# Reading the interface of a lumazine synthase minibinder

The surface covered by this binder is a patchwork of short helices, loops and strand segments, with aromatic, aliphatic and charged side chains close together. It belongs to bacterial 6,7-dimethyl-8-ribityllumazine synthase, an enzyme of riboflavin biosynthesis. The 64-residue binder meets it with two helices and a C-terminal tail.

Target sequence: MKTTVDTSGLPRIERPRAIHILCSKWYPELVRSLTTTCEKVLRANGFTDVITHTLPGSLELPLAARDLLAEDREHAIDAIICFGVIVKGETYHFEMISNECIRGLGDVMHEFRRPVIVEVIPVTDIAHAAVRAADDEYNKGIEAAVAAIEMIAWRRRVTRT

Starting binder: SLESVKELIKVYKKMAKKDIKKVKKAYKDGVISKKEAKKLIKKAKKNFKEAAAKAPEEQKSGGH

Backbone model:
Amino acid sequence: MKTTVDTSGLPRIERPRAIHILCSKWYPELVRSLTTTCEKVLRANGFTDVITHTLPGSLELPLAARDLLAEDREHAIDAIICFGVIVKGETYHFEMISNECIRGLGDVMHEFRRPVIVEVIPVTDIAHAAVRAADDEYNKGIEAAVAAIEMIAWRRRVTRT
Amino acid sequence: SLESVKELIKVYKKMAKKDIKKVKKAYKDGVISKKEAKKLIKKAKKNFKEAAAKAPEEQKSGGH
């Protein structure tokens, strides 16, 4: 079921740090719609340092996230947001790829204790991904940005980060 | 399959059309100049062309 999220009344983040967006190179117009929508929400909420990286595929997202956080000795990154589209077509590795991507990103998030928001979209039909990447209020880029902002606010309130 | 590639290209084309429509509205509304509108329309068409060319490989690989 398609859902929307309310972007009004989001918590205000004092001195926002960088947001890194990591995305798969595959299905570039779908992923671009997700990332540009996400970036618009972030910028509207005070995040001016938003950096987008394109990786060879969704399986490479966990290592890229790990490398960014491992090299971030000054704690300059507030969150990582990941986008990708994986279609169950001619390959039977669909579930393994999706599961390893999500598992790997979860490991990185817990290892470095930073929000890592995952909007890697596994679908059996490309039309389902297109619905989630359409330029409207159902675009998953909105939900990803909202989740990142809410997690940053929550963690700053309950930790010293 | 050829049918799944055609469906993906149709999705990309619809996205490009929507982007171009938004650019034209922004120009009509005075938000952007004619020069800016031409540049953005050209970019939307280029993005579609490049994405469509890659579609056969994407449907074969499943995007991984």

Each round makes one substitution in the baseline, the best design so far. All structures and binding effects here are computed, and none has been checked by experiment.

## The edges of the interface

Round 1 puts Lys22Arg in the binder's first helix: does it matter which base sits here? The variant is predicted to bind more weakly. Lysine forms a salt bridge with target Asp135. Arginine keeps the charge, but its placement is too uncertain to explain the loss.

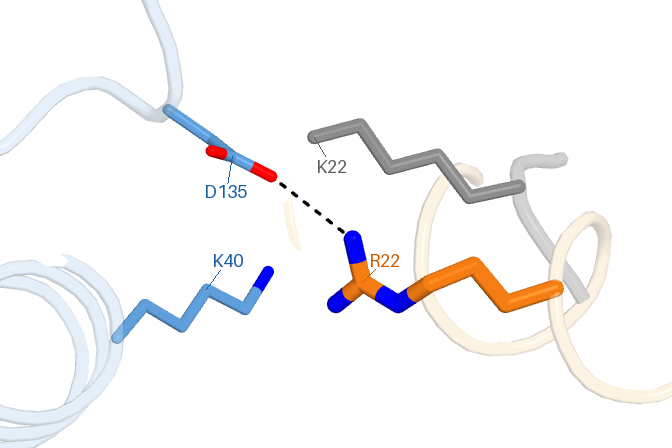
Lys22Arg near target Lys40 and Asp135, with the old side chain gray, the new one orange and target residues blue. Dashes in these pictures mark polar contacts in a single prediction; the description keeps to bonds found in a majority of the models.

What does Gly62Val do to the tail in round 2? It brings a predicted loss. Glycine makes a backbone-to-backbone hydrogen bond with Val87, on a target strand. With valine, no dependable arrangement emerges, so the fate of that bond is unknown.

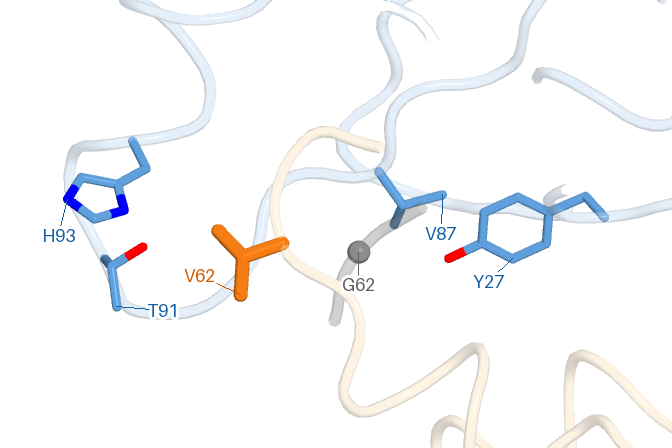
Gly62Val with target Tyr27, Val87, Thr91 and His93.

How does the shorter acid of Glu7Asp fare in round 3? It is predicted to be harmless, though the baseline stays. Glutamate, in the first helix, rests against target Ile126 but lies near the like-charged Asp125. Aspartate only grazes Ile126, and binder Lys54 loses its hydrogen bond to the target's Lys25 backbone. Less packing and less repulsion may offset each other.

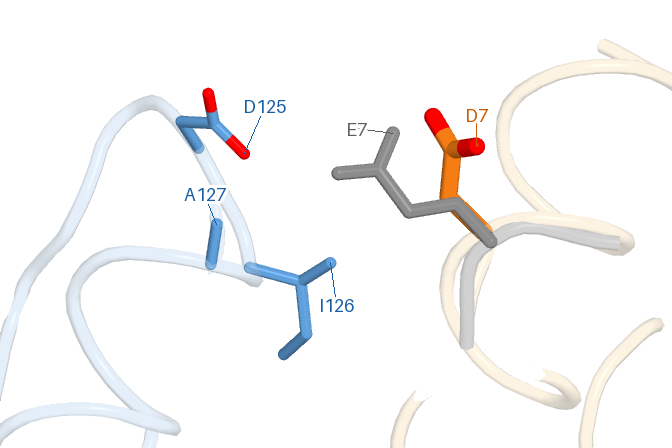
Glu7Asp with target Asp125, Ile126 and Ala127.

## The aromatic loop and its surroundings

What follows from Glu58Thr, in the second helix, in round 4? A large predicted loss. Glutamate lies against target Trp26 and Tyr27, bonding to Tyr27 through its own backbone while its side chain hydrogen-bonds to Tyr27's backbone. Threonine may be too short to do likewise, though its complex cannot be modelled reliably.

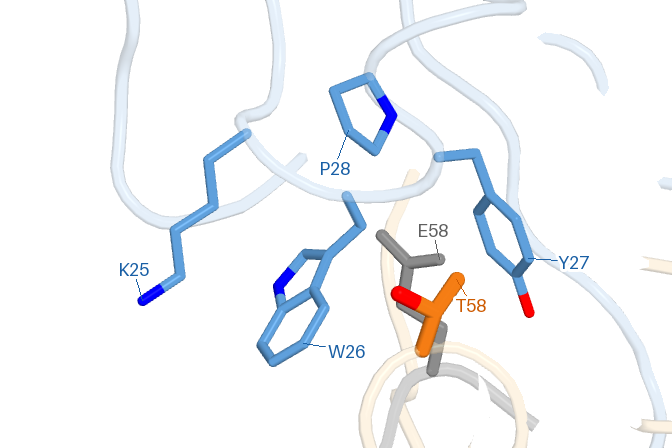
Glu58Thr overlaid on the earlier pose, with target Lys25, Trp26, Tyr27 and Pro28.

Round 5 tries Lys22Leu: what does a neutral side chain do here? It is predicted to be severely damaging, and the binder's position becomes uncertain. Leucine cannot form lysine's salt bridge with target Asp135, which suggests that charge matters, although round 1 indicates that charge alone is not enough.

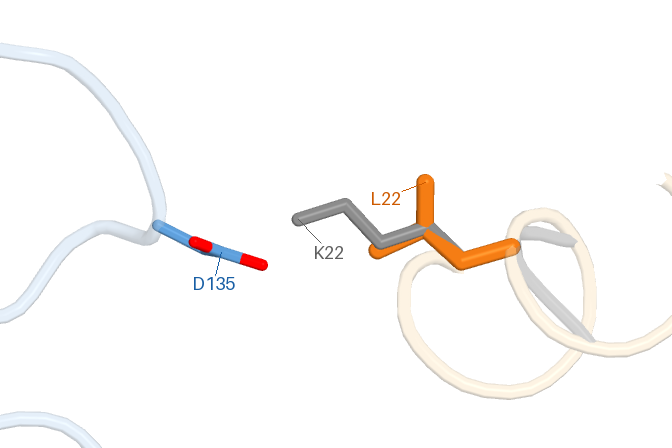
Lys22Leu overlaid on the earlier pose, with target Asp135.

What happens when Tyr12Leu removes a ring from the first helix in round 6? The variant underperforms in silico. Tyrosine lies against target Tyr27 and Glu29. Leucine offers less flat surface, a plausible cause, but there is no trustworthy structure to confirm it.

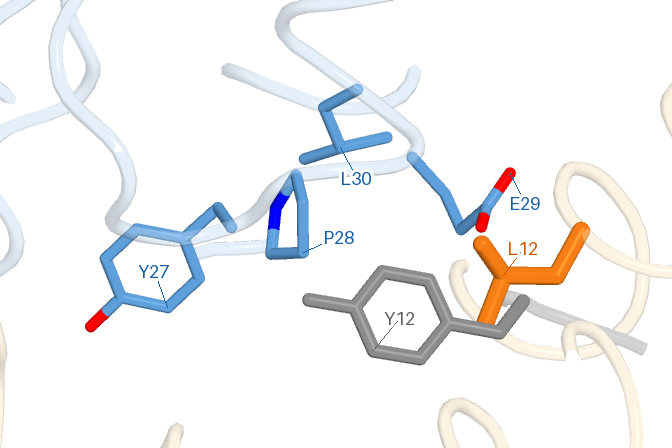
Tyr12Leu with target Tyr27, Pro28, Glu29 and Leu30.

One helical turn away, how does Leu8Met fare in round 7? It is predicted to be harmful. Leucine nestles against target Tyr27 and Ile126. Methionine is also hydrophobic, but its flexible, unbranched chain may fit less snugly; its placement remains unresolved.

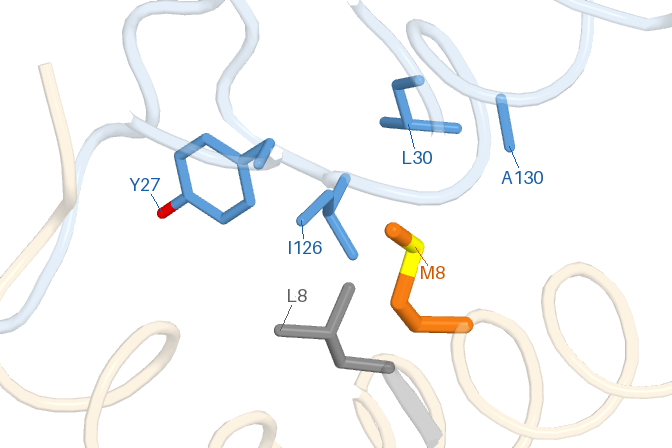
Leu8Met with target Tyr27, Leu30, Ile126 and Ala130.

## The tail beside the target's strand

What does the bulk of Gly62Trp do in round 8? It is predicted to be tolerated, without displacing the baseline. Glycine's bond to target Val87 disappears, and tryptophan merely brushes target Gly89 and Thr91. That bond therefore seems dispensable, and size alone cannot explain the valine result.

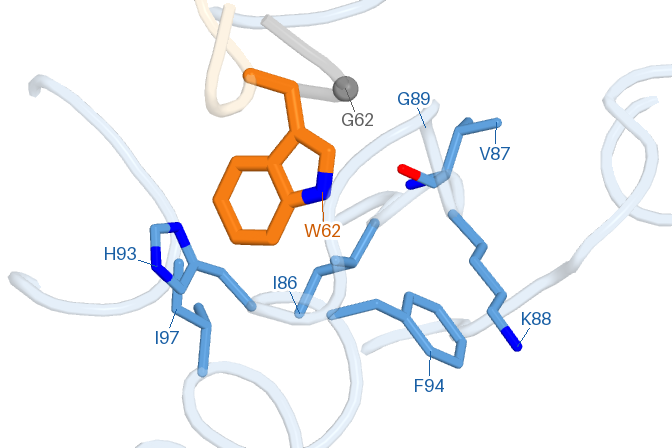
Gly62Trp beside target residues Ile86 to Gly89, His93, Phe94 and Ile97.

And the single methyl group of Gly62Ala in round 9? This variant is predicted to bind more weakly. Glycine's pairing with target Val87 gives way to an ill-defined arrangement. The contacts do not explain why alanine costs something when tryptophan does not.

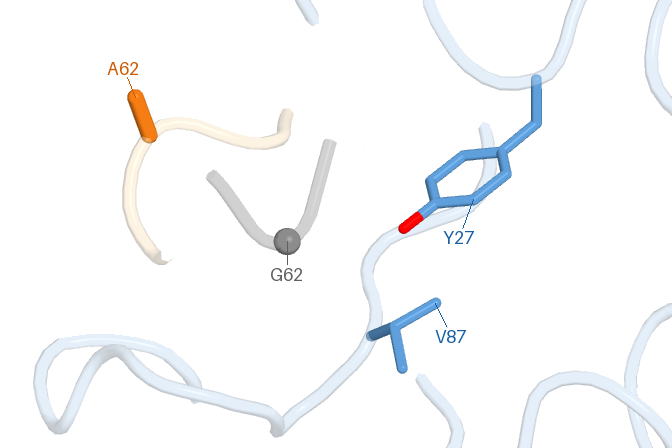
Gly62Ala overlaid on the earlier pose, with target Tyr27 and Val87.

## The second helix

Round 10 swaps polar for nonpolar with Gln59Ile: what results? The variant outperforms in silico and becomes the baseline. Glutamine hydrogen-bonds to target Tyr27, whereas isoleucine has no consistent partner. Elsewhere, binder Ala51 meets target Glu29, and the backbones of binder Gly63 and His64 bond to target Tyr27 and Ser24, respectively. Binder Lys54 and Glu57 lose their contacts, and Glu58 its own backbone's bond. The benefit is probably indirect, perhaps from a resettled tail.

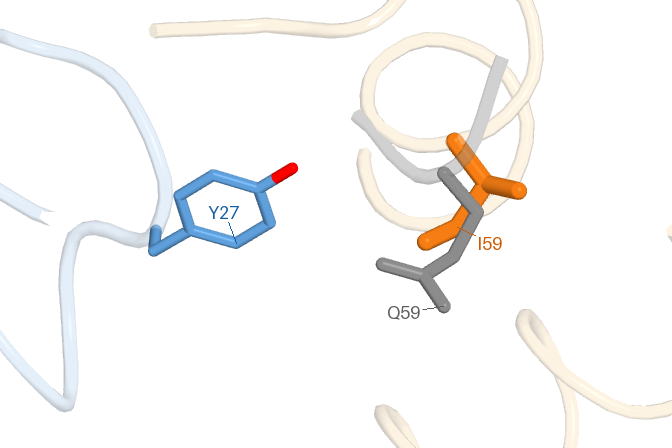
Gln59Ile with target Tyr27.

What does the added charge of Asn47Arg bring in round 11? A predicted gain, which is carried forward. Asparagine hardly reaches target Glu29 and Arg32. Arginine lies along both and forms a salt bridge with Glu29, apparently outweighing repulsion from Arg32. Binder Glu58 regains its backbone bond to target Tyr27, while Ala51 slips off Glu29.

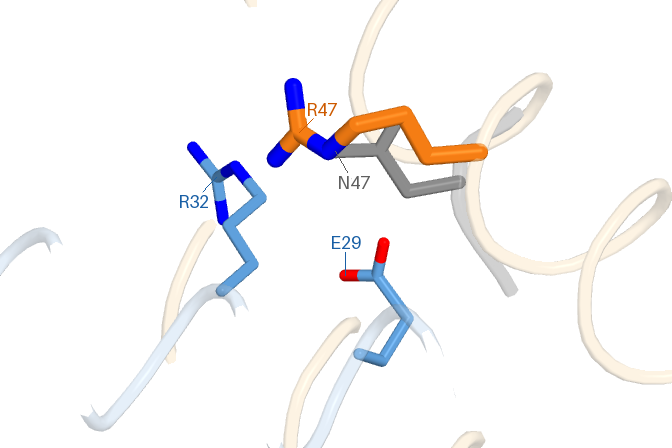
Asn47Arg with target Glu29 and Arg32.

Round 12 places another base nearby with Ala51Lys: how does it compare? It is predicted to be very harmful. Alanine just skims target Pro28 and Glu29, and the lysine variant has no well-defined binding mode. Crowding, or repulsion from binder Arg47, could be responsible.

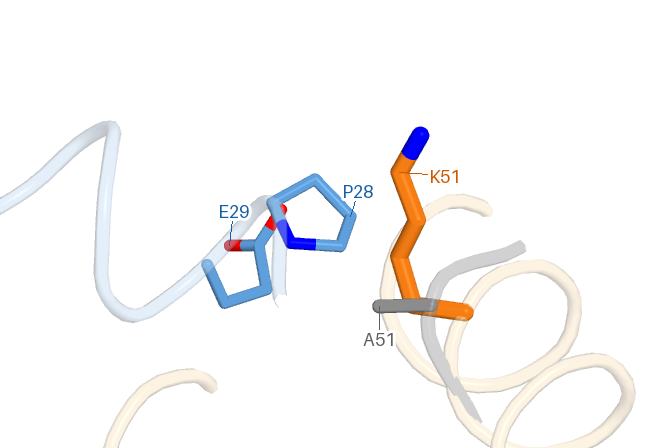
Ala51Lys with target Pro28 and Glu29.

## The two ends of the first helix

What comes of the longer side chain of Ser4Gln in round 13? It is predicted to be advantageous and joins the baseline. Serine scarcely meets target Ile126, while glutamine's amide hydrogen-bonds to target Asp125 and the Ile126 backbone, so reach probably helps. Binder Leu8 also gains target Leu30 and binder Met15 gains target Ala133, though binder Lys22 now approaches the like-charged target Lys40.

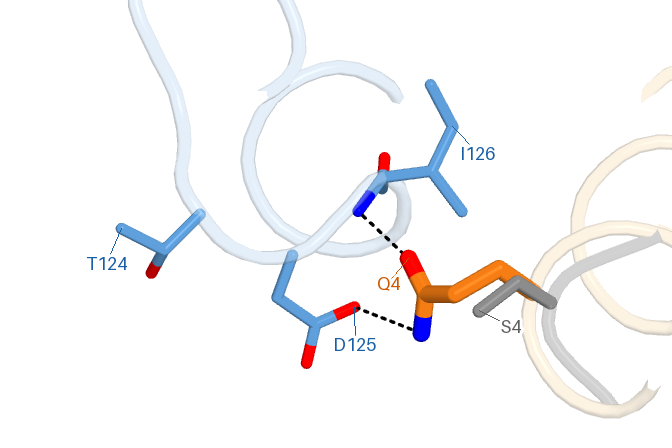
Ser4Gln with target Thr124, Asp125 and Ile126.

How does Lys22Arg behave on this baseline, in round 14? It is predicted to be harmless, and lysine stays. Arginine preserves the salt bridge with target Asp135 and avoids the close approach to Lys40. The contrast with round 1 suggests that a substitution's effect depends on the rest of the design.

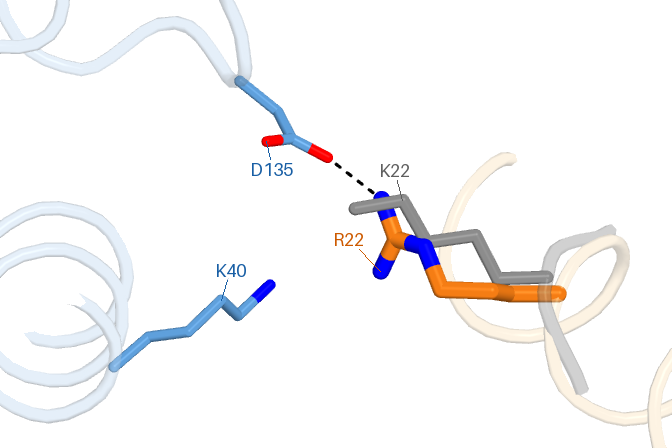
Lys22Arg with target Lys40 and Asp135.

## Around target Tyr27 and Leu30

Round 15 sets a ring beside the target's aromatic loop with Glu58Trp: what is the effect? The variant is predicted to bind far more weakly. Tryptophan keeps the contacts with target Trp26 and Tyr27, including the bond from its own backbone, and adds Pro28. Binder Gly63 also pairs with target Val87. Glutamate's side-chain bond to the Tyr27 backbone is gone, however, and is likely worth more than these additions.

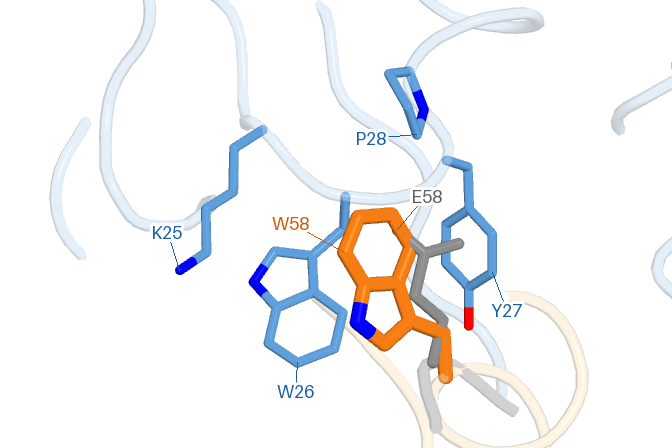
Glu58Trp with target Lys25, Trp26, Tyr27 and Pro28.

What about Glu58Tyr, with its hydroxyl, in round 16? It too underperforms badly in silico. Tyrosine touches target Trp26, Tyr27 and Pro28 but retains none of glutamate's hydrogen bonding. All the replacements tried here point to the value of a carboxylate at the right distance from the loop backbone.

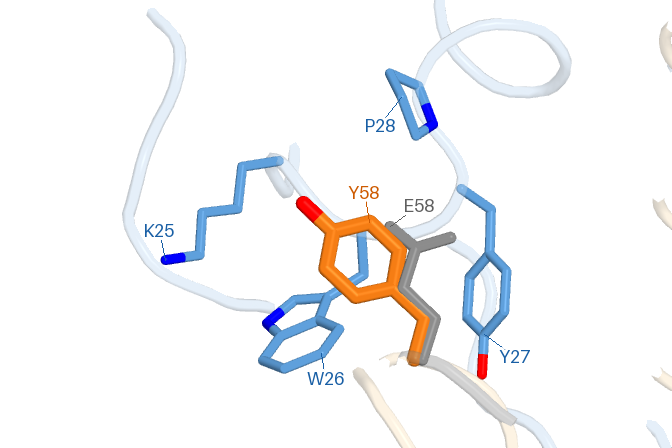
Glu58Tyr with target Lys25, Trp26, Tyr27 and Pro28.

How does Leu8Met fare in round 17, with leucine now touching target Leu30? It gives a large predicted loss. Methionine keeps target Tyr27 and Ile126 but misses Leu30, and binder Met15 loses target Ala133. As in round 7, leucine's branched shape seems the better match.

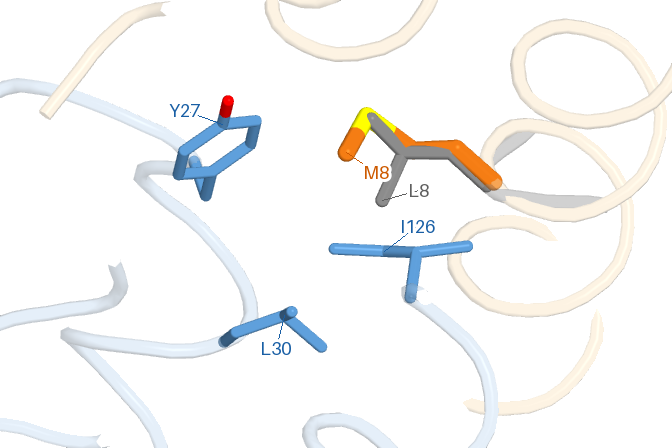
Leu8Met with target Tyr27, Leu30 and Ile126.

What does the reverse exchange, Met15Leu, do in round 18? It is predicted to be helpful and is kept. Methionine, in the first helix, contacts target Glu29, Leu30 and Ala133; leucine contacts Leu30 and Ser33. Binder Gln4 settles against target Ile126 and binder Lys22 clears target Lys40, although binder Asp19 nears the like-charged Asp135. A compact, less flexible side chain may seat the helix better.

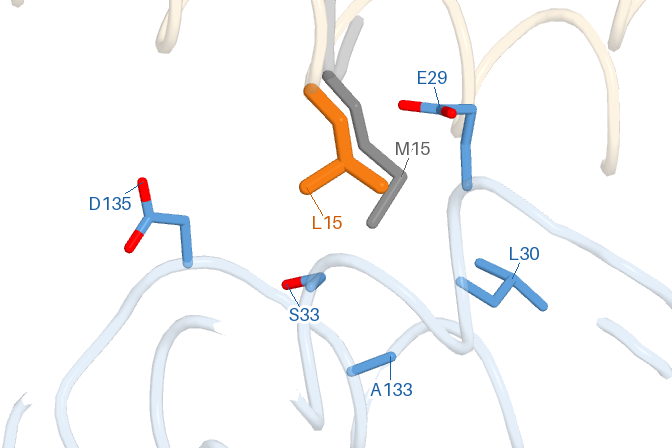
Met15Leu with target Glu29, Leu30, Ser33, Ala133 and Asp135.

Round 19 visits the tail with Gly62Thr: what changes? The variant is predicted to bind more weakly, and glycine stays. Glycine now only grazes target Tyr27 and Val87, while threonine rests against target Gly89. These contacts do not account for the loss.

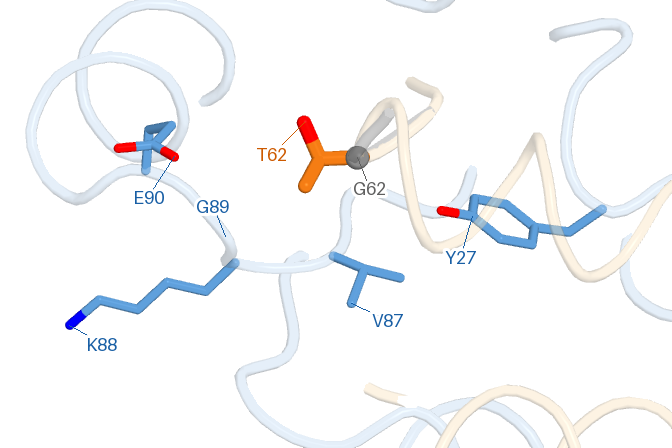
Gly62Thr with target Tyr27, Val87, Lys88, Gly89 and Glu90.

## The interface as a whole

The best design carries Ser4Gln, Met15Leu, Asn47Arg and Gln59Ile. It is predicted to bind far more tightly than the starting binder, with a confidently modelled interface.

Final binder: SLEQVKELIKVYKKLAKKDIKKVKKAYKDGVISKKEAKKLIKKAKKRFKEAAAKAPEEIKSGGH

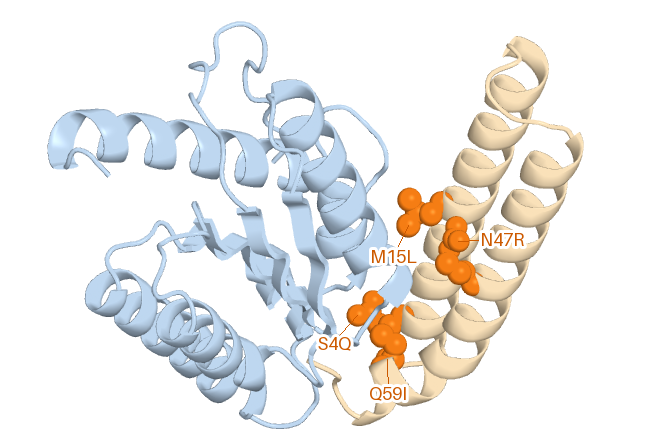
The final complex, with the target pale blue, the binder pale orange and side chains that differ from the start as orange spheres.

The predictions favor a hydrophobic face on the binder's first helix, with leucines at positions 8 and 15 and tyrosine at 12 covering target Tyr27, Leu30 and Ile126. Glutamine suits position 4, although in the final model it rests against Ile126 without its earlier hydrogen bonds.

Around that face, they favor binder Glu58 bonded to the target's Tyr27 backbone, Arg47 paired with target Glu29, and a base at 22 paired with target Asp135, lysine being the more consistent choice. Isoleucine is preferred at 59 despite lacking a steady partner. Binder Val11, Lys18, Asp19, Gly63 and His64 also make contacts, but their importance is untested.

The predictions argue against threonine or aromatic rings at 58, lysine in place of the small Ala51, leucine at 12 or 22, methionine at 8, and alanine, valine or threonine at 62. On this surface, they favor well-fitted hydrophobic side chains and well-placed polar groups over simply adding contact.